User: What is the starting design, and how does it sit on its target?

The target, an archaeal protein with an antitoxin Xre/MbcA/ParS-like toxin-binding domain: MYIDDLLKQDKFKELDTFLSEEMHKYAGNDLVKQMLKIWESEASARNWFYSKIIALGNKRPYDFCKEGKIKEVSNLLGRIEHGVYS

The starting nanobody: QVQLQESGGGLVQAGGSLRLSCAVSGSDFSRMVMGWYRQAPGKQREFVASIGSLGATRYRDSVKGRFTISRDNAKNTVYLQMNSLKPEDTAVYYCNALYVRLEEGITASDYWGQGTQVTVSS

Predicted starting complex, target first:
């Protein structure tokens, strides 16, 4: 099943529903609040959460959270929020 | 293999009610986004309602307040309660399951039932 079929059947909204529910499940309330503070929308938070991040060893924030490493993701967001880059 | 079986369709007078059921065989029902679609003669299949794996719902505007989607994960079943039925609701109703996998990127498969006829007479 590919993008064209999803668009034709209006299924991107159902995909977004799944991704948001999964994000909230594994990230937990506190991390979701932190993500929404930084990314300012559910859609942008989802996009970041499922993207491979160099600072996370080219793993997704999703992958870290599923492994229970939520604190490492939260620490990364704290650095992004406060402009701590090297 | 995921299989979907609809039931509960039939003939009903306008203003009446029907409850559709869709039984899902196989594993992973609790992770699926379930939906109902319909197709009237000569028209394209259209979205009716969906329910996410954790219960978030979405409805076509023309059925809001009249139709209710629900799921029972213990029975691997999704339901569509249809109230205040109108002749315009006459269609074949299809159950759909969207299964999303996240292990390597984001991929999706969808599965369709065979459909159940709903006919609303005036």
């Amino acid at each position: 099943m590919y993008i064209d079929d999803l668009l034709k059947q209006d299924k991107f909204k159902e995909l977004d529903t799944f991704l948001s529910e999964e994000m909230h499940k594994y990230a937990g309330n506190d991390l979701v609040k932190q993500m929404l503070k930084i990314w300012e929308s559910e859609a942008s938070a989802r996009n970041w959460f499922y993207s491979k991040i160099i600072a996370l060893g080219n793993k997704r924030p999703y992958d870290f959270c599923k492994e229970g490493k939520i604190k490492e993701v939260s620490n990364l967001l704290g650095r992004i929020e406060h402009g701590v880059y090297s | 293999q995921v299989q979907l079986q609809e039931s509960g369709g039939g003939l009903v007078q306008a203003g009446g009610s029907l409850r559709l059921s869709c039984a899902v065989s196989g594993s992973d029902f609790s992770r699926m986004v379930m939906g109902w679609y319909r197709q009237a003669p000569g028209k394209q299949r259209e979205f009716v309602a969906s329910i996410g794996s954790l219960g978030a719902t979405r409805y076509r505007d023309s059925v809001k307040g009249r139709f209710t989607i629900s799921r029972d994960n213990a029975k691997n079943t999704v339901y569509l309660q249809m109230n205040s039925l109108k002749p315009e609701d006459t269609a074949v109703y299809y159950c759909n399951a969207l299964y999303v996998r996240l292990e390597e990127g984001i991929t999706a498969s969808d599965y369709w039932g065979q459909g159940t006829q709903v006919t609303v007479s005036s």

Model: It lies across a mostly helical surface. In CDR1, Val33 rests on the target's Glu14 and Phe18. In CDR2, Ser50 and Arg58 engage Glu14, while residues 53 to 56 hydrogen-bond to Glu21. CDR3 sets Leu98 against Glu14, lays Val100, Leu102 and Ile106 over a hydrophobic patch of Leu15, Phe18, Leu19, Tyr50 and Tyr62, and pairs Asp110 with Lys11.

Numbering is sequential along each chain, and all replacements are in the nanobody. Every structure, gain, loss and tie described here is a computational estimate rather than a measurement.

User: With this design as the template, what do V33Y and V100Q do?

Model: The variant ranks far worse, with no reliable pose. Val33 touched the target's Glu14 and Phe18, and Val100 its Leu15 and Phe18. Tyrosine may crowd the first site, or polar glutamine may suit the second poorly.

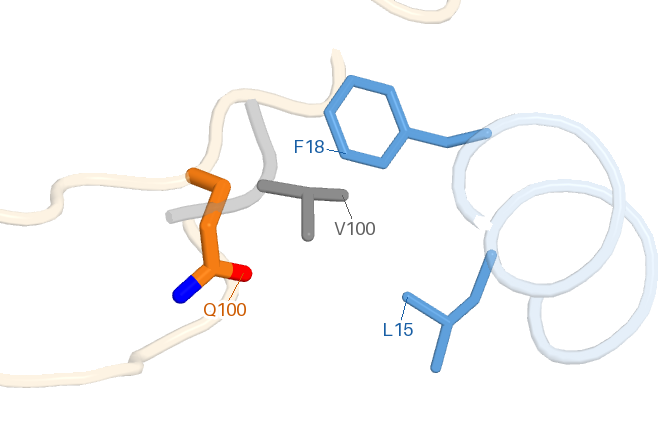
V100Q beside target Leu15 and Phe18, with the old side chain gray, the new one orange and target residues blue. Each close-up shows one of several predicted models, with close polar atoms joined by dashes; the description keeps to bonds found in a majority of the models.

User: And V33I, S53T and L102P?

Model: These also rank far worse, leaving the placement uncertain. Leu102 lay against the target's Phe18, Glu22 and Tyr62, with a backbone hydrogen bond to Arg60. Proline could distort that loop, though the milder replacements facing Phe18 and Glu21 may contribute.

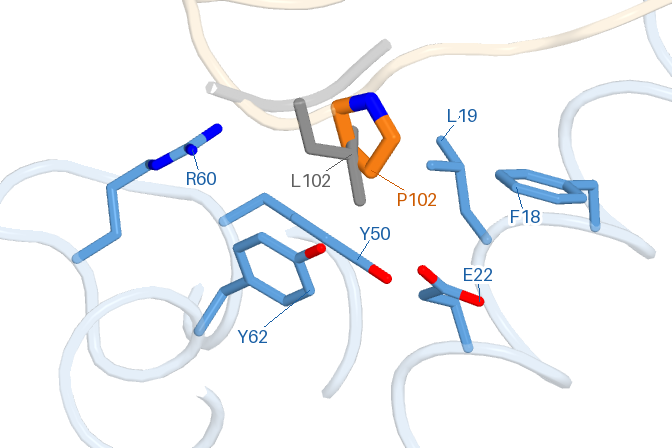
L102P near target Phe18, Arg60 and Tyr62.

User: What about D110E?

Model: It ranks better and becomes the template. The longer glutamate keeps the salt bridge to the target's Lys11 and also packs against it, while the nanobody's Leu98 gains contact with Leu15. Which change matters is unclear.

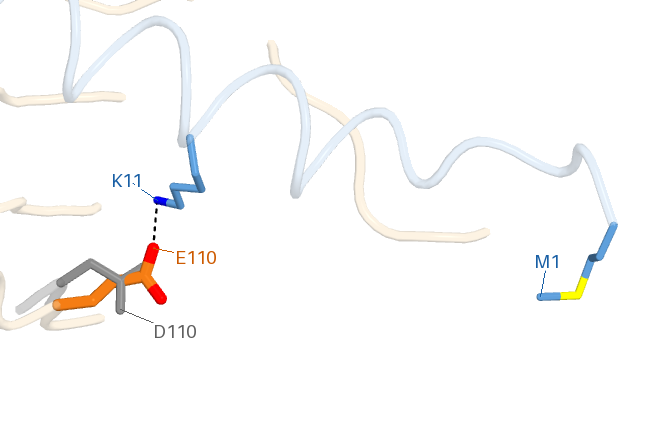
D110E with target Met1 and Lys11.

User: How does R58N fare?

Model: It ranks worse. In the template, Arg58 forms salt bridges with the target's Asp10 and Glu14, despite sitting near the positive Lys13. Asparagine trades these for a hydrogen bond to Thr17, and the nanobody's Ser50 loses its bond to Glu14. New contacts elsewhere apparently cannot replace the charge pairing.

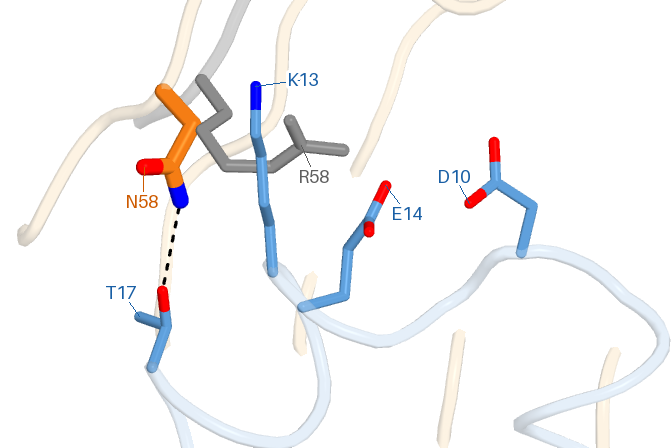
R58N among target Asp10, Lys13, Glu14 and Thr17.

User: What happens with S50D and L102G?

Model: The pair ranks far worse and yields no dependable pose. Aspartate would put a negative charge where Ser50 bonded to the target's Glu14, and glycine removes the side chain covering Phe18, Tyr50 and Tyr62. Either could be responsible.

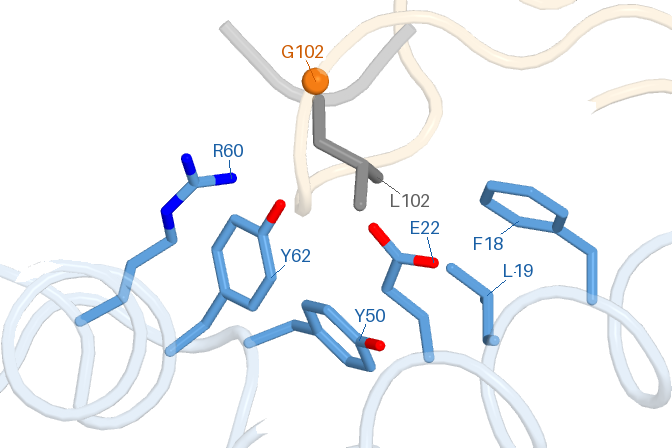
L102G near target Phe18, Tyr50 and Tyr62.

User: And E110S?

Model: The ranking is essentially unchanged, so the template keeps Glu110. Serine only grazes the target's Lys11, which suggests that the salt bridge is dispensable.

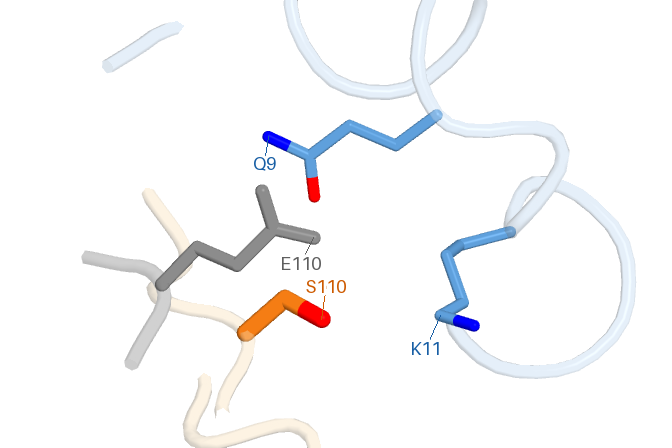
E110S with target Gln9 and Lys11.

User: What about R31K, R58L and L98A together?

Model: That variant ranks far worse, with no trustworthy placement. Lysine keeps the charge that paired Arg31 with the target's Glu22, but leucine cannot make Arg58's salt bridges, and alanine offers Glu14 and Leu15 less surface than Leu98 did. Their effects cannot be separated.

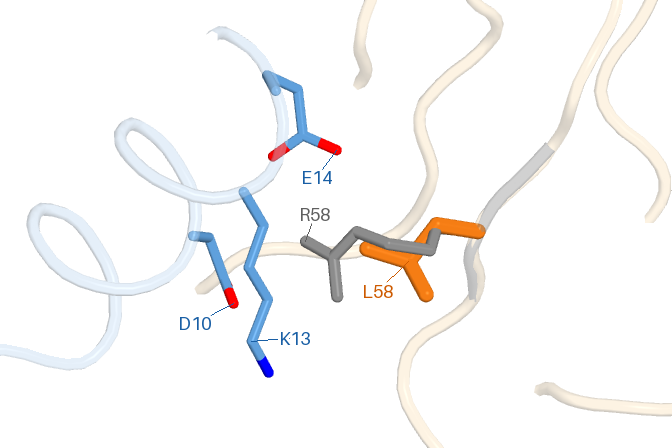
R58L near target Asp10, Lys13 and Glu14.

User: What does L98F do?

Model: It ranks far worse. The ring keeps leucine's contacts with the target's Glu14 and Leu15 and adds Lys11, so the contacts do not explain the drop.

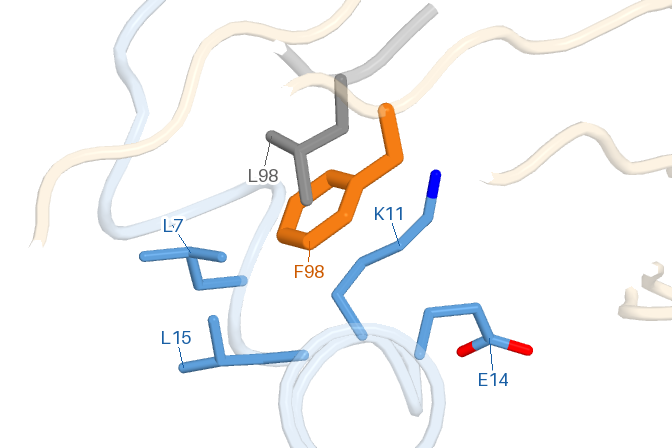
L98F among target Lys11, Glu14 and Leu15.

User: How about S53L, G55H and V100F?

Model: Together they rank about level with the template, which stays. Leu53 gives up a side-chain hydrogen bond to the target's Glu21 but reaches Phe18, His55 keeps its backbone bond to Glu21, and Phe100 adds Leu6 and Glu14 to valine's contacts. Meanwhile the nanobody's Arg58 loses its bridge to Asp10, so gains and losses may cancel.

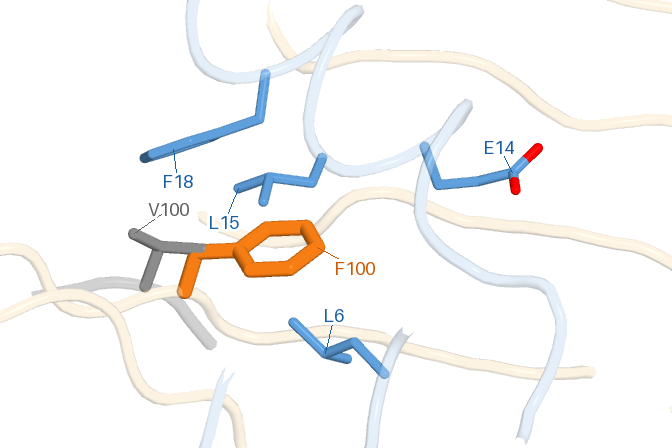
V100F among target Leu6, Glu14, Leu15 and Phe18.

User: And S50T?

Model: This one ranks worse. Threonine still touches the target's Glu14 but lacks serine's hydrogen bond, and the nanobody's Leu98 slips off Leu15. In these surroundings, the added methyl may leave the hydroxyl poorly aligned.

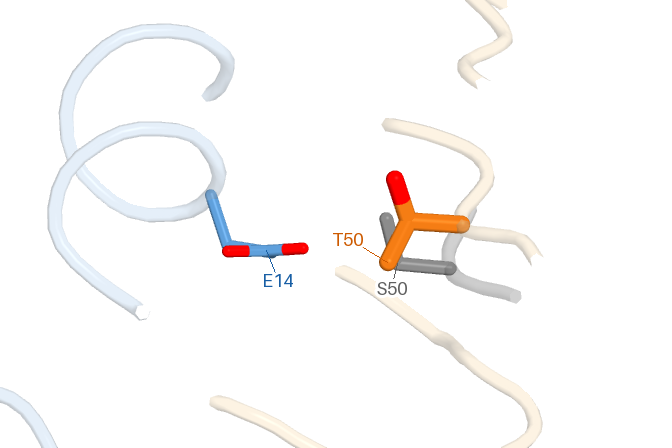
S50T beside target Glu14.

User: What comes of R58Y?

Model: It ranks far worse, and no credible pose emerges. Tyrosine is bulky and neutral, so it cannot form salt bridges with the target's Asp10 and Glu14. As with asparagine, the missing charge is a likely cause.

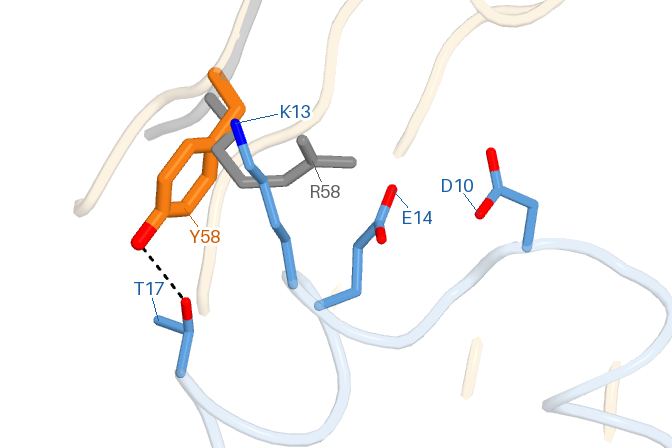
R58Y near target Asp10, Lys13 and Glu14.

User: What about V33E, S50Y and G55K?

Model: The trio ranks far worse, without a settled pose. Glu33 would bring a like charge toward the target's Glu14, the nanobody's Tyr50 needs far more room there than serine, and Lys55 replaces a flexible glycine whose backbone bonded to Glu21. Any of these could interfere.

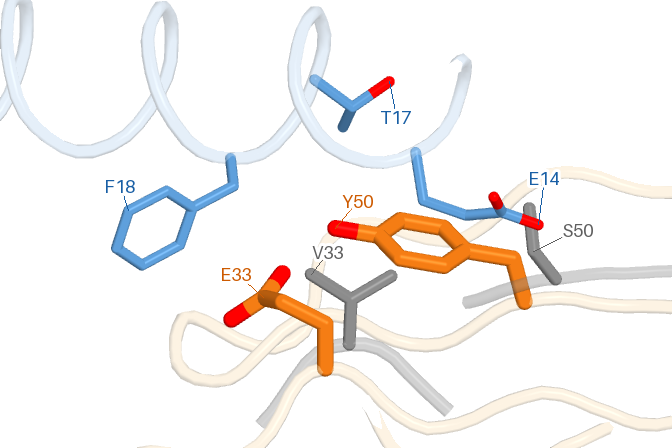
S50Y and V33E around target Glu14, Thr17 and Phe18.

User: And L54V with L102R?

Model: Again the variant ranks far worse and cannot be placed reliably. Arginine would push a charge into Leu102's largely aromatic site, close to the target's Arg60. Valine also shortens the side chain lying against Glu21, so the cause remains open.

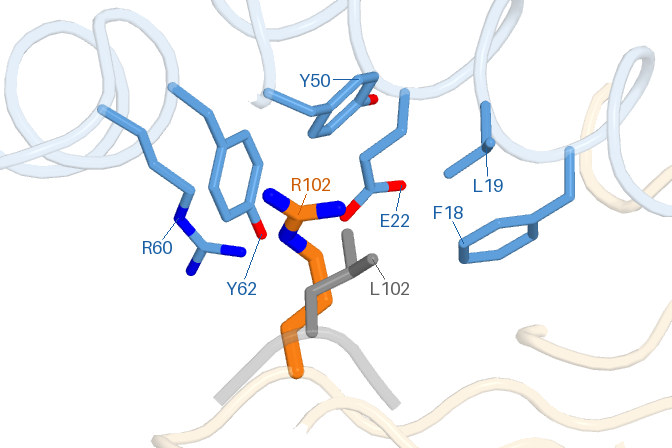
L102R near target Phe18, Arg60 and Tyr62.

User: How does L98N do?

Model: It ranks far worse, with the pose left in doubt. Leucine packed against the target's Glu14 and Leu15. Asparagine is similar in size but polar, so this spot probably prefers a nonpolar surface.

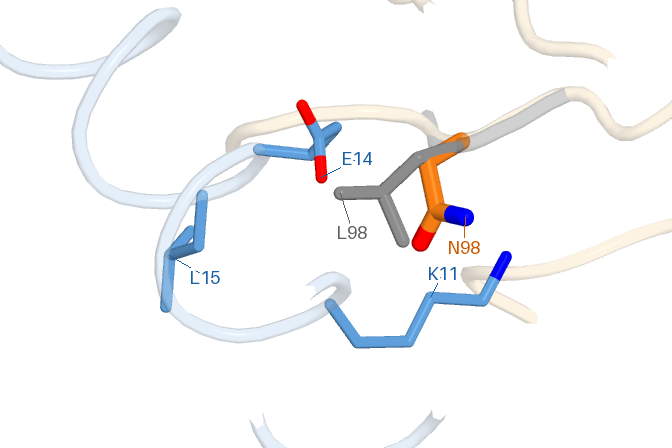
L98N near target Lys11, Glu14 and Leu15.

User: What about G52E and L102P?

Model: They rank far worse, giving no convincing pose. Gly52 sat just at the edge of the target's Thr17 and Glu21, where glutamate could meet repulsion. Proline again removes Leu102's reach across the aromatic patch, and neither effect is isolated.

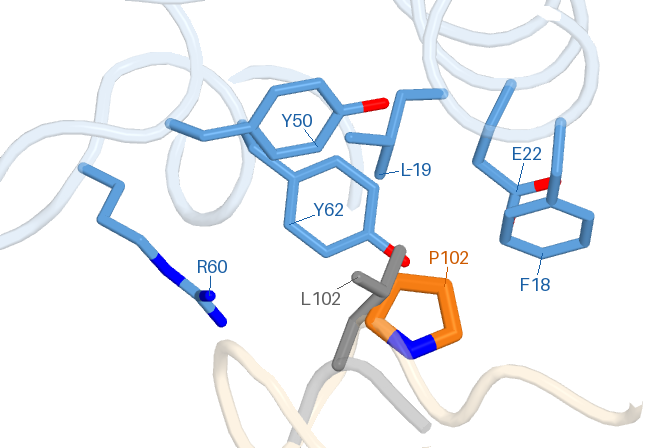
L102P near target Phe18, Tyr50, Arg60 and Tyr62.

User: And S50T, G52S and E110S together?

Model: This variant ranks better and is the new template. Ser52 adds a hydrogen bond to the target's Glu21, while the nanobody's Ser53 and Leu54 lose theirs. Thr50 now does bond to Glu14, and Ser110 swaps the Lys11 salt bridge for a hydrogen bond. Since S50T alone ranked worse and E110S tied, G52S looks important, though perhaps only in this combination.

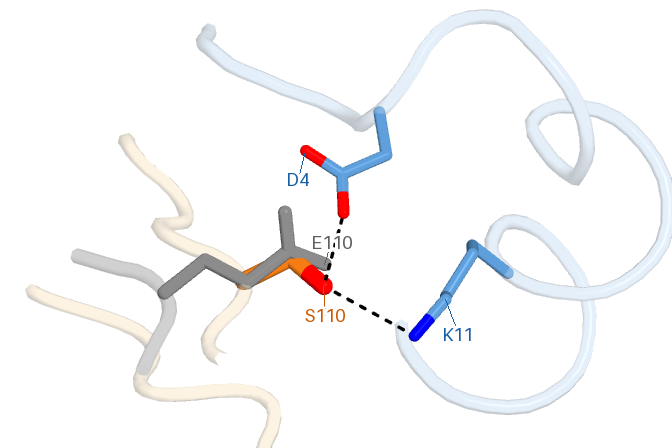
E110S with target Asp4 and Lys11.

User: What do S53I and L98F do there?

Model: They rank better, and both are carried forward. In the template, Ser53 and Leu98 hardly reach the target. Now Ile53 rests on its Phe18 and Phe98 on Lys11, Glu14 and Leu15, although the nanobody's Ser110 loses its hydrogen bond. L98F ranked far worse earlier with the same contact partners, so its effect seems to depend on the accompanying replacements.

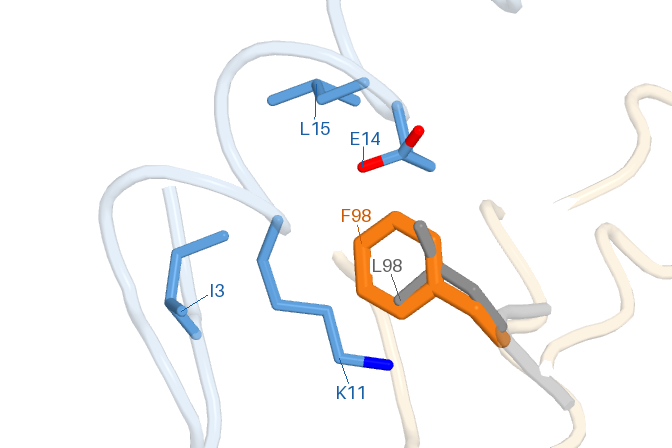
L98F among target Ile3, Lys11, Glu14 and Leu15.

User: How about L54I, F98I and I106F?

Model: The result ranks far worse and has no reliable placement. Leu54 lay against the target's Glu21, Phe98 spanned Lys11 to Leu15, and Ile106 touched Leu19 and Tyr50. All three positions stay hydrophobic, so shape probably matters at one or more of them.

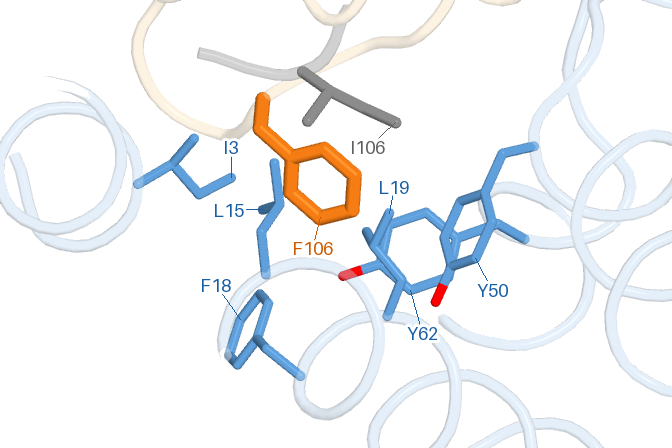
I106F among target Leu15, Phe18, Leu19 and Tyr50.

User: And T50D with S52V?

Model: That pair ranks far worse, with an unresolved pose. The replacements remove the hydroxyls that bonded to the target's Glu14 and Glu21. Aspartate may repel the first, and valine's side chain cannot hydrogen-bond to the second.

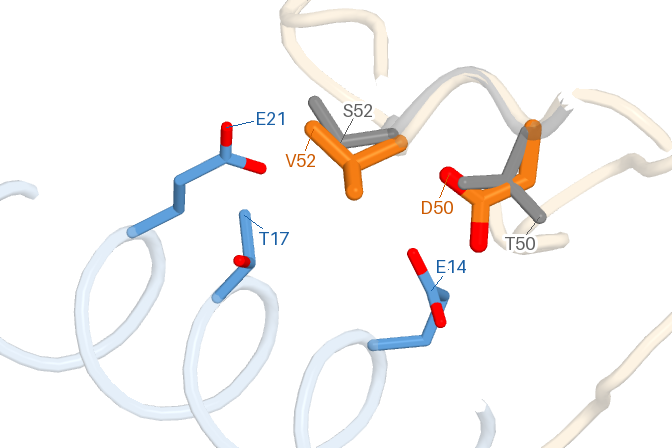
T50D and S52V near target Glu14, Thr17 and Glu21.

User: Which design comes out best overall?

Model: The one carrying S50T, G52S, S53I, L98F and D110S. It ranks far better than the start, and its interface is predicted with confidence.

Its sequence: QVQLQESGGGLVQAGGSLRLSCAVSGSDFSRMVMGWYRQAPGKQREFVATISILGATRYRDSVKGRFTISRDNAKNTVYLQMNSLKPEDTAVYYCNAFYVRLEEGITASSYWGQGTQVTVSS

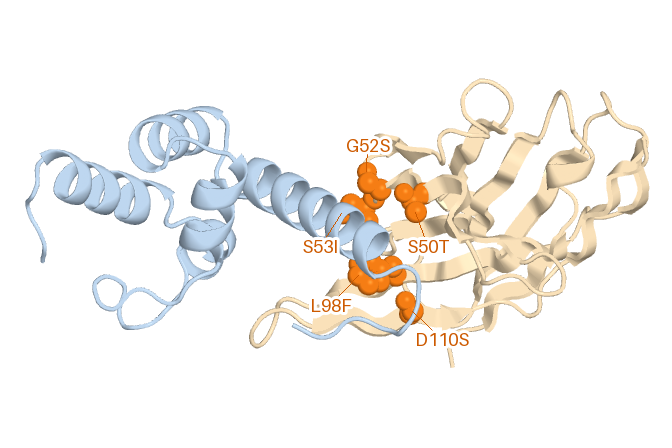
The whole final complex, with the target pale blue, the nanobody pale orange and side chains that differ from the start as orange spheres.

User: What does this target want from a binder?

Model: The predictions favor hydrophobic cover around the target's Phe18, with polar partners for the acidic residues beside it. The nanobody's Val33, Ile53, Val100 and Leu102 surround Phe18, while Ile106 covers Leu19 and Tyr50. Position 98 seems to need a sizeable nonpolar side chain facing Leu15, with phenylalanine favored only alongside the reworked CDR2.

On the polar side, they favor small hydroxyl side chains at nanobody positions 50 and 52, facing the target's Glu14 and Glu21, and arginine at 58 to pair with Glu14. Arg31 bridges to Glu22, and the CDR3 backbone bonds to Arg60. Position 110 needs no charge.

They disfavor neutral replacements at 58 and asparagine at 98. Acidic residues at 33, 50 or 52, and proline, glycine or arginine at 102, also look worth avoiding, though these appear only in combinations. Because a replacement can fare differently in different company, each is best judged with its neighbors.